# Side-chain replacements in a minibinder against D,D-heptose 1,7-bisphosphate phosphatase

The target was an archaeal D,D-heptose 1,7-bisphosphate phosphatase. Its site combined a helix bearing aromatic side chains with neighbouring strands and loops, bordered by lysines.

Target sequence: MNKALFIDRDGTINVDCPYCSKPEQIRIYKDAIDLIKSYKKFGFLIIVISNQSGIGRKLFSEQDAINFNESLNNCLKKFNSGIDKFYFCPHTPDDNCNCRKPKDGLIKRAMSENDIDLIGSIFVGDRDDIDGELARNMSMHYKILKRTGNEKVISYEECLKL

Starting binder, 69 residues: KSLNDKEIDYYASETAFIVIASDDEEEAKRMIKDYLRFVLKDFTDEEVQGSVSRVYRLAKKKVKEKDAQ

A model of the two together, with the target as the first chain:
Amino acid sequence: MNKALFIDRDGTINVDCPYCSKPEQIRIYKDAIDLIKSYKKFGFLIIVISNQSGIGRKLFSEQDAINFNESLNNCLKKFNSGIDKFYFCPHTPDDNCNCRKPKDGLIKRAMSENDIDLIGSIFVGDRDDIDGELARNMSMHYKILKRTGNEKVISYEECLKL
Amino acid sequence: KSLNDKEIDYYASETAFIVIASDDEEEAKRMIKDYLRFVLKDFTDEEVQGSVSRVYRLAKKKVKEKDAQ
């Protein structure tokens, strides 16, 4: 069985930018890079779990979200902090799906596809009412990062120069 | 009863993932205790508590060593 770092994207890996979908809008937290790199050194799978209601709201396409994730991951890979799997919910709250956090549909899908040891795994996010609630409902270890706005970041443009 | 040196080493490796996520020692120790309570079903709360600091200290050392590689 595999151990995993389940990690939120917006507000956790990259600076939260509501409904942003363009790679040029990516700003990555240095502490997230360091965190992911450390888990990869311990042999963990790195699995992003995110809500992307901008798709259901038709503010950007599913392909836009895929392209954003690829651009983010290309930058992270330059720091040996690459993501192994991306899972996202495209729905609005009104769609009443089973995959929008704090519902557990994305975690359950990741577990079935990757043979996960959940007890030895951890969820890291920035929203206790969403990420923390999901983790508590699944009896997972979890950590909620407190984002103050003073964190060191690297821009997408800076990443391209590496 | 208490964990011997080999068991401390084993659980330090198994709980390193907690130390990676937490830069607060007391938070990490609480999470390590919860992990050990789950996996050491034949230990009392007091017996588990008696090993937490040793497990934490070695787990932190293992994380630092791995990060330096």

From binder helix 1, Phe17 lay against target Tyr39, Phe44, Gly120, Ser121, Ile122 and His141, while Ala16 and Ile20 met the target helix. Binder helix 2 reached target Ile119, His141 and Lys143, and helix 3 lay beside target Ser38, Lys41 and Phe42.

All structures and effects on binding were inferred from computation, not measured. Each variant carried one replacement in the parent sequence, the best binder at that point.

## 1. Aspartate in place of Phe17

On this prediction, aspartate in place of Phe17 made binding much weaker. The phenylalanine had filled a largely nonpolar patch around target Tyr39, Phe44 and Ile122, and the variant could not be placed reliably. A short, charged side chain probably paid heavily for shedding water there.

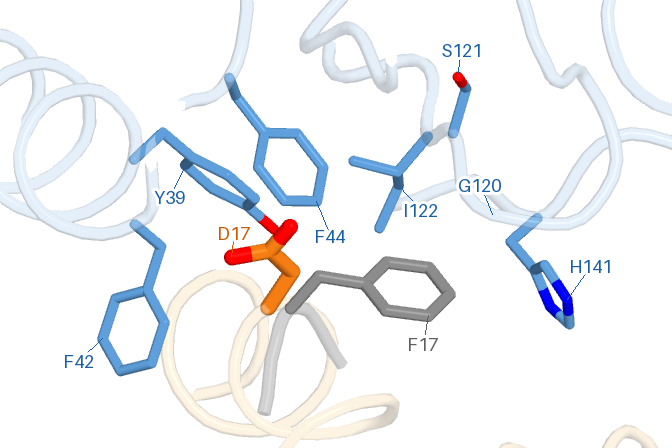
Aspartate (orange) in place of Phe17 (gray), overlaid on the parent pose, with target residues including Tyr39, Phe44 and Ile122 in blue. The close-ups each come from a single predicted structure, whose polar contacts are dashed; the description keeps to bonds found in a majority of the models.

## 2. Leucine in place of Glu27

The variant with leucine in place of Glu27 was predicted to bind far worse. Glutamate had rested against target Lys143 and formed a salt bridge with it, whereas leucine only grazed it. Binder Phe17 also lost contact with target Ser121. The missing charge pair may have mattered in this parent sequence.

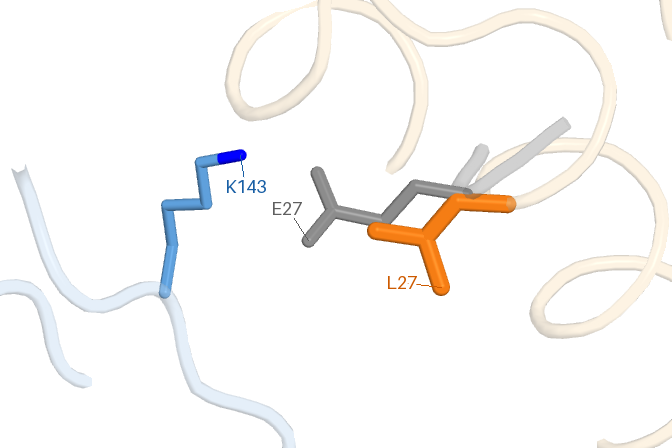
Leucine in place of Glu27, with target Lys143.

## 3. Tyrosine in place of Asp67

As I read the prediction, tyrosine in place of Asp67 was a large loss for binding. Tyrosine kept the hydrogen bond to target Ser38 and added packing there, but the backbone hydrogen bonds from binder positions 67 and 69 to target Lys41 disappeared. Packing on target Ser121 and Lys143 was lost too, suggesting that the bulky ring shifted the binder.

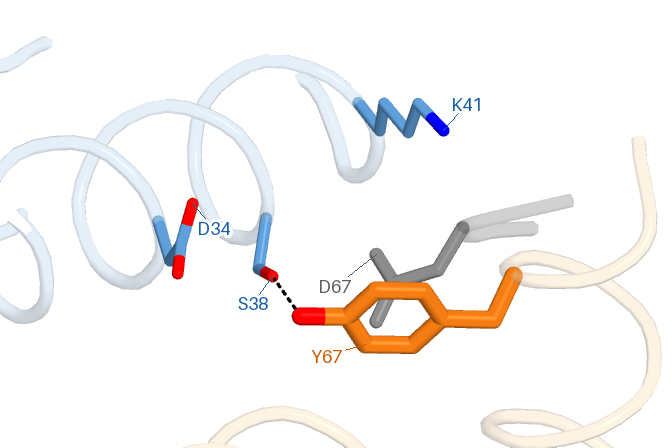
Tyrosine in place of Asp67, with target Asp34, Ser38 and Lys41.

## 4. Glutamine in place of Phe17

The binder with glutamine in place of Phe17 was a much weaker predicted hit than the parent sequence. No dependable arrangement emerged. Although uncharged, the polar amide was presumably a poor substitute for a ring lying among target Tyr39, Phe44 and Ile122.

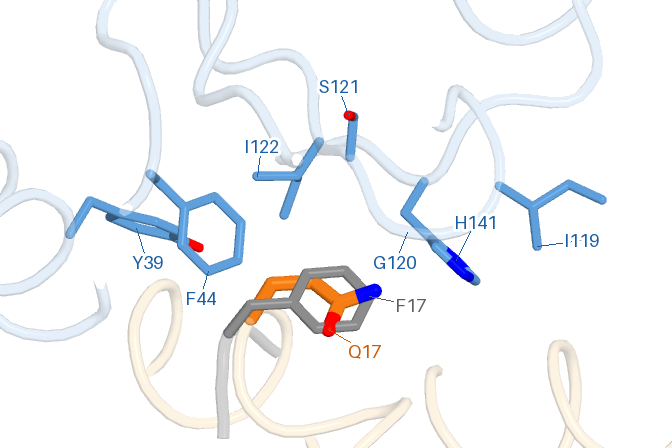
Glutamine in place of Phe17, with target Tyr39, Phe44, Ile122 and His141.

## 5. Valine in place of Ile20

With valine in place of Ile20, computed binding went down sharply. Isoleucine had touched target Ser38, Tyr39 and Phe42, and the variant's placement was uncertain. Valine is only one carbon smaller, so this parent sequence may have had little packing to spare.

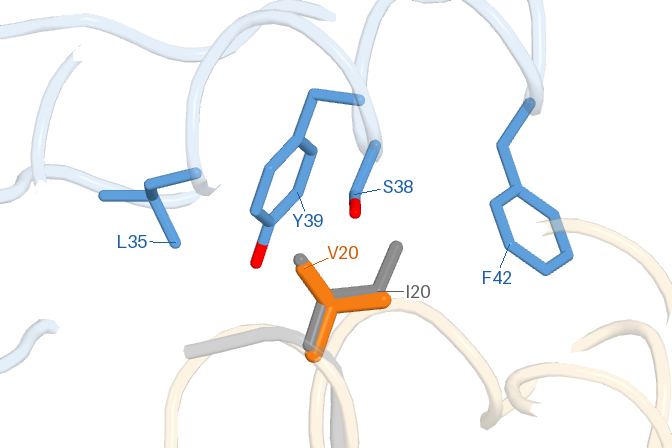
Valine in place of Ile20, with target Leu35, Ser38, Tyr39 and Phe42.

## 6. Valine in place of Glu27

Put simply, valine in place of Glu27 made the modelled binder stick less tightly. The salt bridge to target Lys143 vanished, and valine found no lasting partner. Binder Met31 also took over from Tyr35 against target His141, an exchange that apparently did not make up the loss.

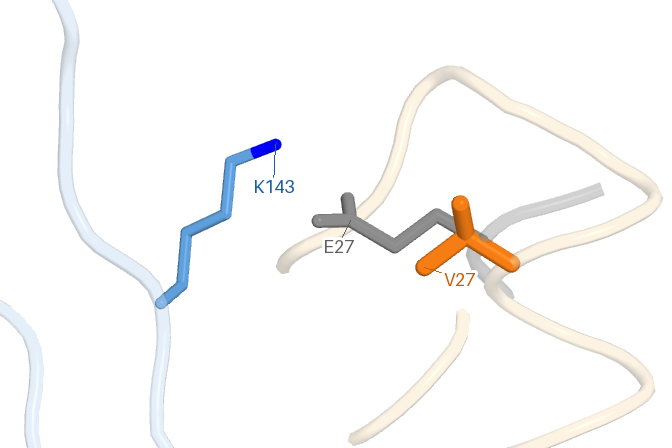
Valine in place of Glu27, with target Lys143.

## 7. Valine in place of Tyr35

On this prediction, valine in place of Tyr35 weakened binding greatly. The tyrosine had spanned target Ile119 and His141, and without it the binder had no well-defined position. Valine was probably too short to cover that surface.

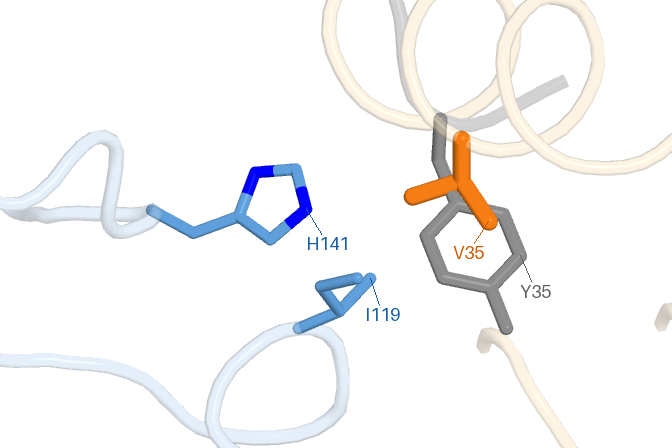
Valine in place of Tyr35, with target Ile119 and His141.

## 8. Glycine in place of Ala16

The variant with glycine in place of Ala16 was expected to bind far worse. Alanine's methyl group had rested on target Phe42, and the new complex was too uncertain to interpret. Glycine removed that group and may also have loosened binder helix 1.

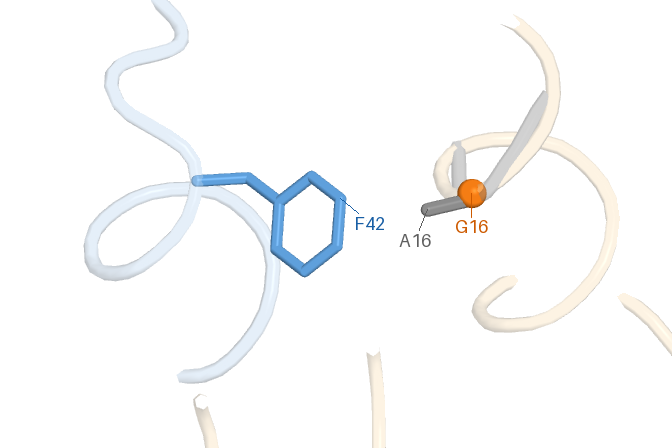
Glycine in place of Ala16, with target Phe42.

## 9. Isoleucine in place of Tyr35

To my eye, isoleucine in place of Tyr35 was a large predicted loss for binding. As with valine, no trustworthy pose resulted. Hydrophobicity alone seemed insufficient beside target Ile119 and His141, where the ring's reach or flat shape may have counted.

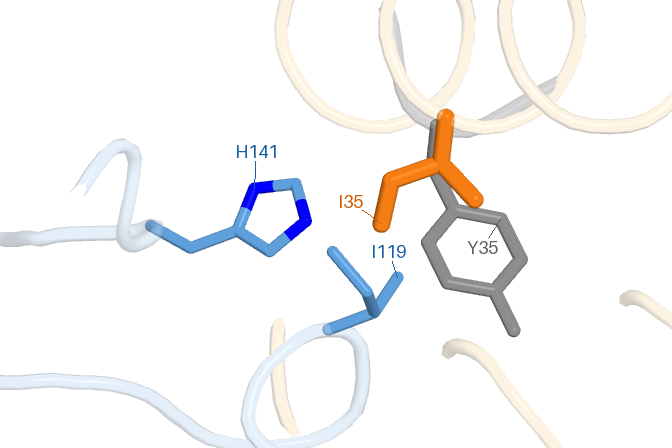
Isoleucine in place of Tyr35, overlaid on the parent pose, with target Ile119 and His141.

## 10. Alanine in place of Val63

The binder with alanine in place of Val63 was a far weaker computed hit than the parent sequence. Valine had leaned on target Phe42, and the variant could not be positioned with confidence. Trimming it probably thinned the nonpolar cover over that ring.

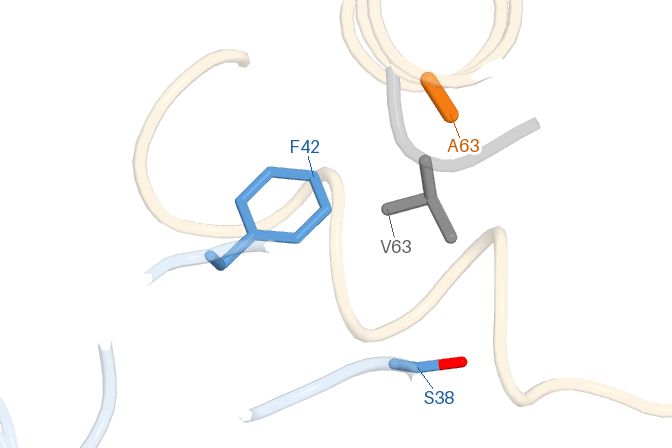
Alanine in place of Val63, with target Ser38 and Phe42.

## 11. Lysine in place of Phe38

With lysine in place of binder Phe38, predicted binding went up greatly. Packing against target Ile119 gave way to a hydrogen bond with the backbone of target Ser139. A long, flexible side chain ending in an amine plausibly suited an available carbonyl in that loop. This variant became the parent sequence.

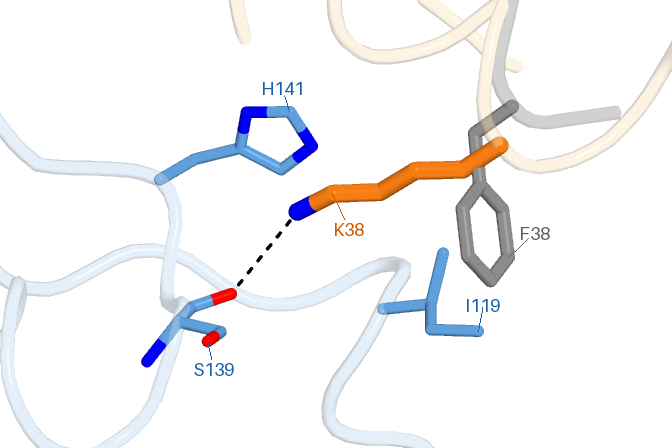
Lysine in place of Phe38, with target Ile119, Ser139 and His141.

## 12. Isoleucine in place of Phe17

In short, isoleucine in place of Phe17 made the modelled binder stick much less tightly. The ring had still contacted target Phe44, Ile122 and His141, whereas the variant lacked a reliable pose. This patch appeared to need phenylalanine's size and shape as well as its nonpolar character.

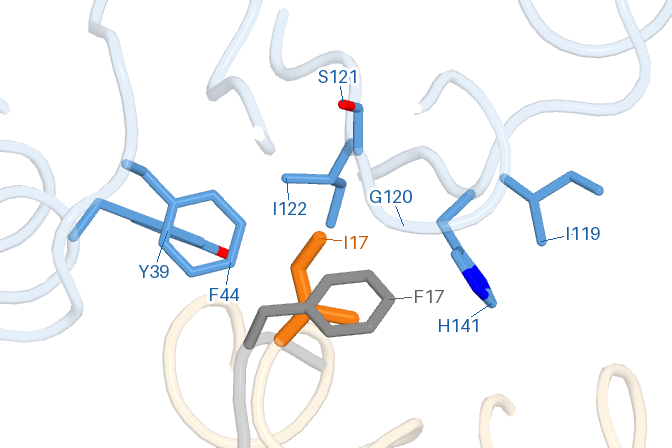
Isoleucine in place of Phe17, with target Tyr39, Phe44, Ile122 and His141.

## 13. Tryptophan in place of Ile20

On this prediction, tryptophan in place of Ile20 made binding far weaker. The binder adopted a different pose, in which position 20 left target Ser38, Tyr39 and Phe42 for Leu35, Lys143 and Leu145, with a backbone hydrogen bond to Lys143. The indole was probably too large for the original space.

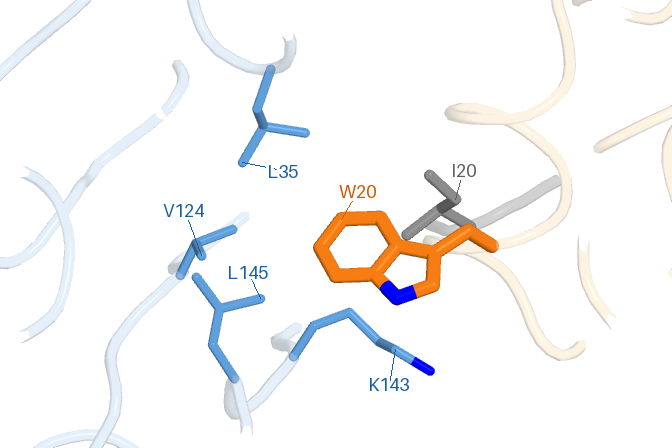
Tryptophan in place of Ile20, with the parent binder overlaid on the new pose beside target Leu35, Val124, Lys143 and Leu145.

## 14. Leucine in place of Asp67

The variant with leucine in place of Asp67 was predicted to bind better. Leucine gave up the hydrogen bond to target Ser38 but nestled against Ser38, Lys41 and Phe42, keeping the backbone hydrogen bond to Lys41. This packing apparently outweighed the contacts lost between binder Ile20 and target Ser38, and between binder Lys66 and target Lys41. Leu67 joined Lys38 in the parent sequence.

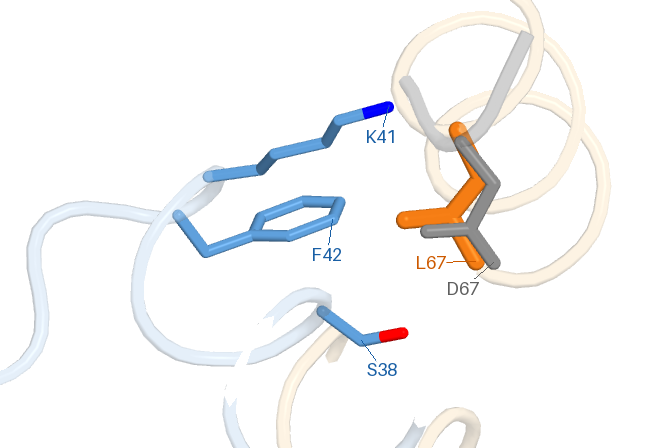
Leucine in place of Asp67, with target Ser38, Lys41 and Phe42.

## 15. Valine in place of Ile20

As I read the prediction, valine in place of Ile20 was this time about neutral for binding. Valine preserved the packing on target Tyr39 and Phe42, and binder Ala21 gained a backbone hydrogen bond to Tyr39. With Lys38 and Leu67 present, the binder perhaps tolerated a trim that had been costly before. Ile20 was retained.

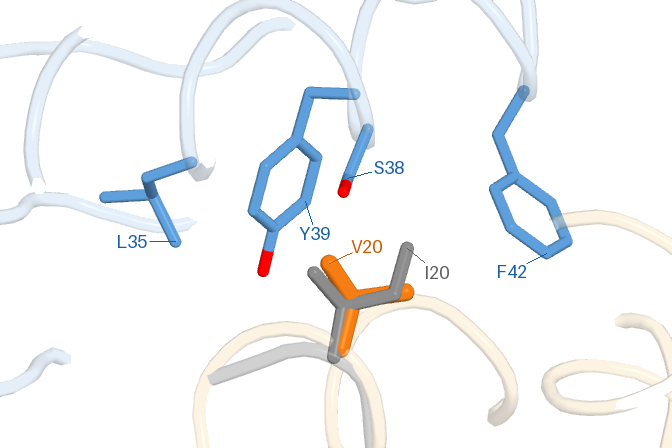
Valine in place of Ile20, with target Leu35, Ser38, Tyr39 and Phe42.

## 16. Threonine in place of Glu27

The binder with threonine in place of Glu27 was a predicted hit comparable to the parent sequence. Threonine lost the salt bridge and made no persistent contact, but binder Ala21 gained a backbone hydrogen bond to target Lys143. That bond, or the improved parent sequence, may have cushioned the loss. Glu27 stayed.

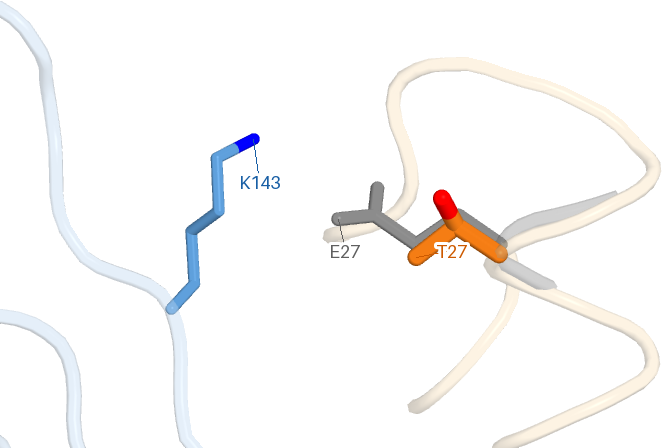
Threonine in place of Glu27, with target Lys143.

## 17. Leucine in place of Ile18

With leucine in place of Ile18, computed binding went up. Isoleucine had only brushed target His141, while leucine settled against it. Moving the branch point farther from the backbone probably improved the fit, and leucine also tends to favor helices. The replacement was carried forward.

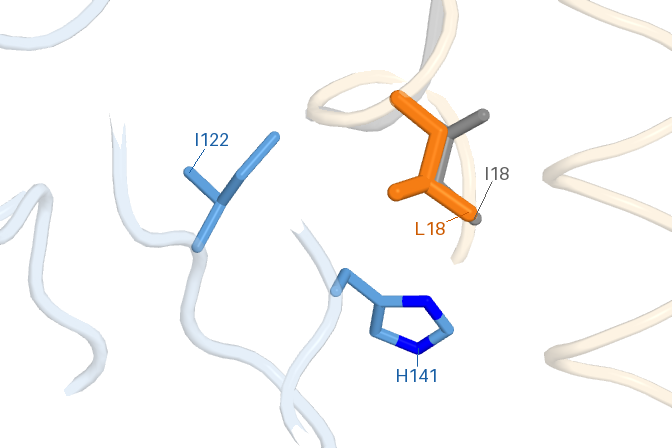
Leucine in place of Ile18, with target Ile122 and His141.

## 18. Methionine in place of Leu67

Put simply, methionine in place of Leu67 left the modelled binder sticking about as before. Methionine kept the packing on target Ser38 and Phe42 and the backbone hydrogen bond to Lys41, while binder Lys66 took over the packing against Lys41. Either nonpolar side chain seemed to fit, and Leu67 was kept.

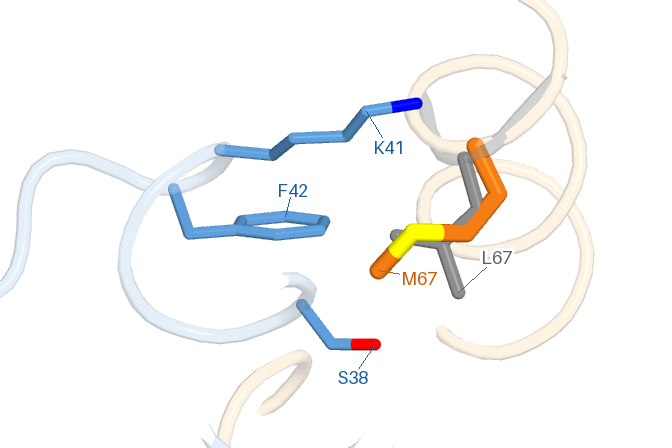
Methionine in place of Leu67, with target Ser38, Lys41 and Phe42.

## 19. Phenylalanine in place of Ile20

On this prediction, phenylalanine in place of Ile20 made binding much weaker. The ring kept contact with target Tyr39 and Phe42 and added Ser38, so local contacts did not explain the drop. Binder Glu14 came close to the like-charged target Asp117, possibly reflecting an unfavorable shift to accommodate the ring.

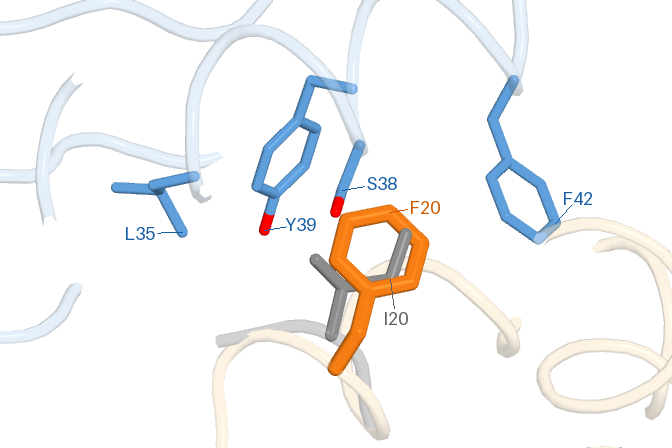
Phenylalanine in place of Ile20, with target Leu35, Ser38, Tyr39 and Phe42.

## The resulting binder

The best design was variant 17, with leucine in place of Ile18, lysine in place of Phe38 and leucine in place of Asp67. It was predicted to bind far better than the starting binder, and its interface was modelled with confidence.

Final sequence: KSLNDKEIDYYASETAFLVIASDDEEEAKRMIKDYLRKVLKDFTDEEVQGSVSRVYRLAKKKVKEKLAQ

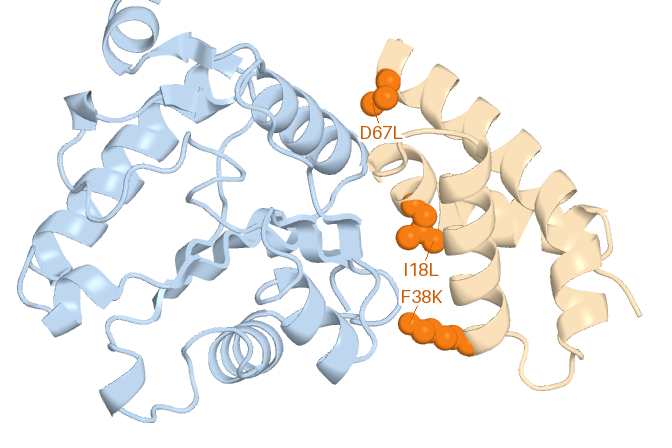
The whole final complex, with the target in pale blue, the binder in pale orange and the replaced side chains as orange spheres.

## What the predictions favored

The predictions favored a closely fitted nonpolar core. Binder Phe17 sat among target Tyr39, Phe44 and Ile122, with Tyr35 across target Ile119 and His141 and Leu18 against the same histidine. Target Phe42 was covered by binder Ala16, Ile20, Val63 and either leucine or methionine at position 67.

Around that core, they favored binder Lys38 reaching the backbone of target Ser139. The final model also held salt bridges from binder Glu14 to target Lys3, and from binder Asp23 and Glu27 to target Lys143. Of these acidic residues only Glu27 was varied: leucine and valine were costly early, while threonine was tolerated later.

The binder replacements to avoid, on these predictions, were nonaromatic residues at 17 or 35, aromatic rings at 20 or 67, and smaller side chains at 16 or 63. Position 20 suited a medium-sized branched side chain, with isoleucine the safer choice because the effect of valine depended on the rest of the binder.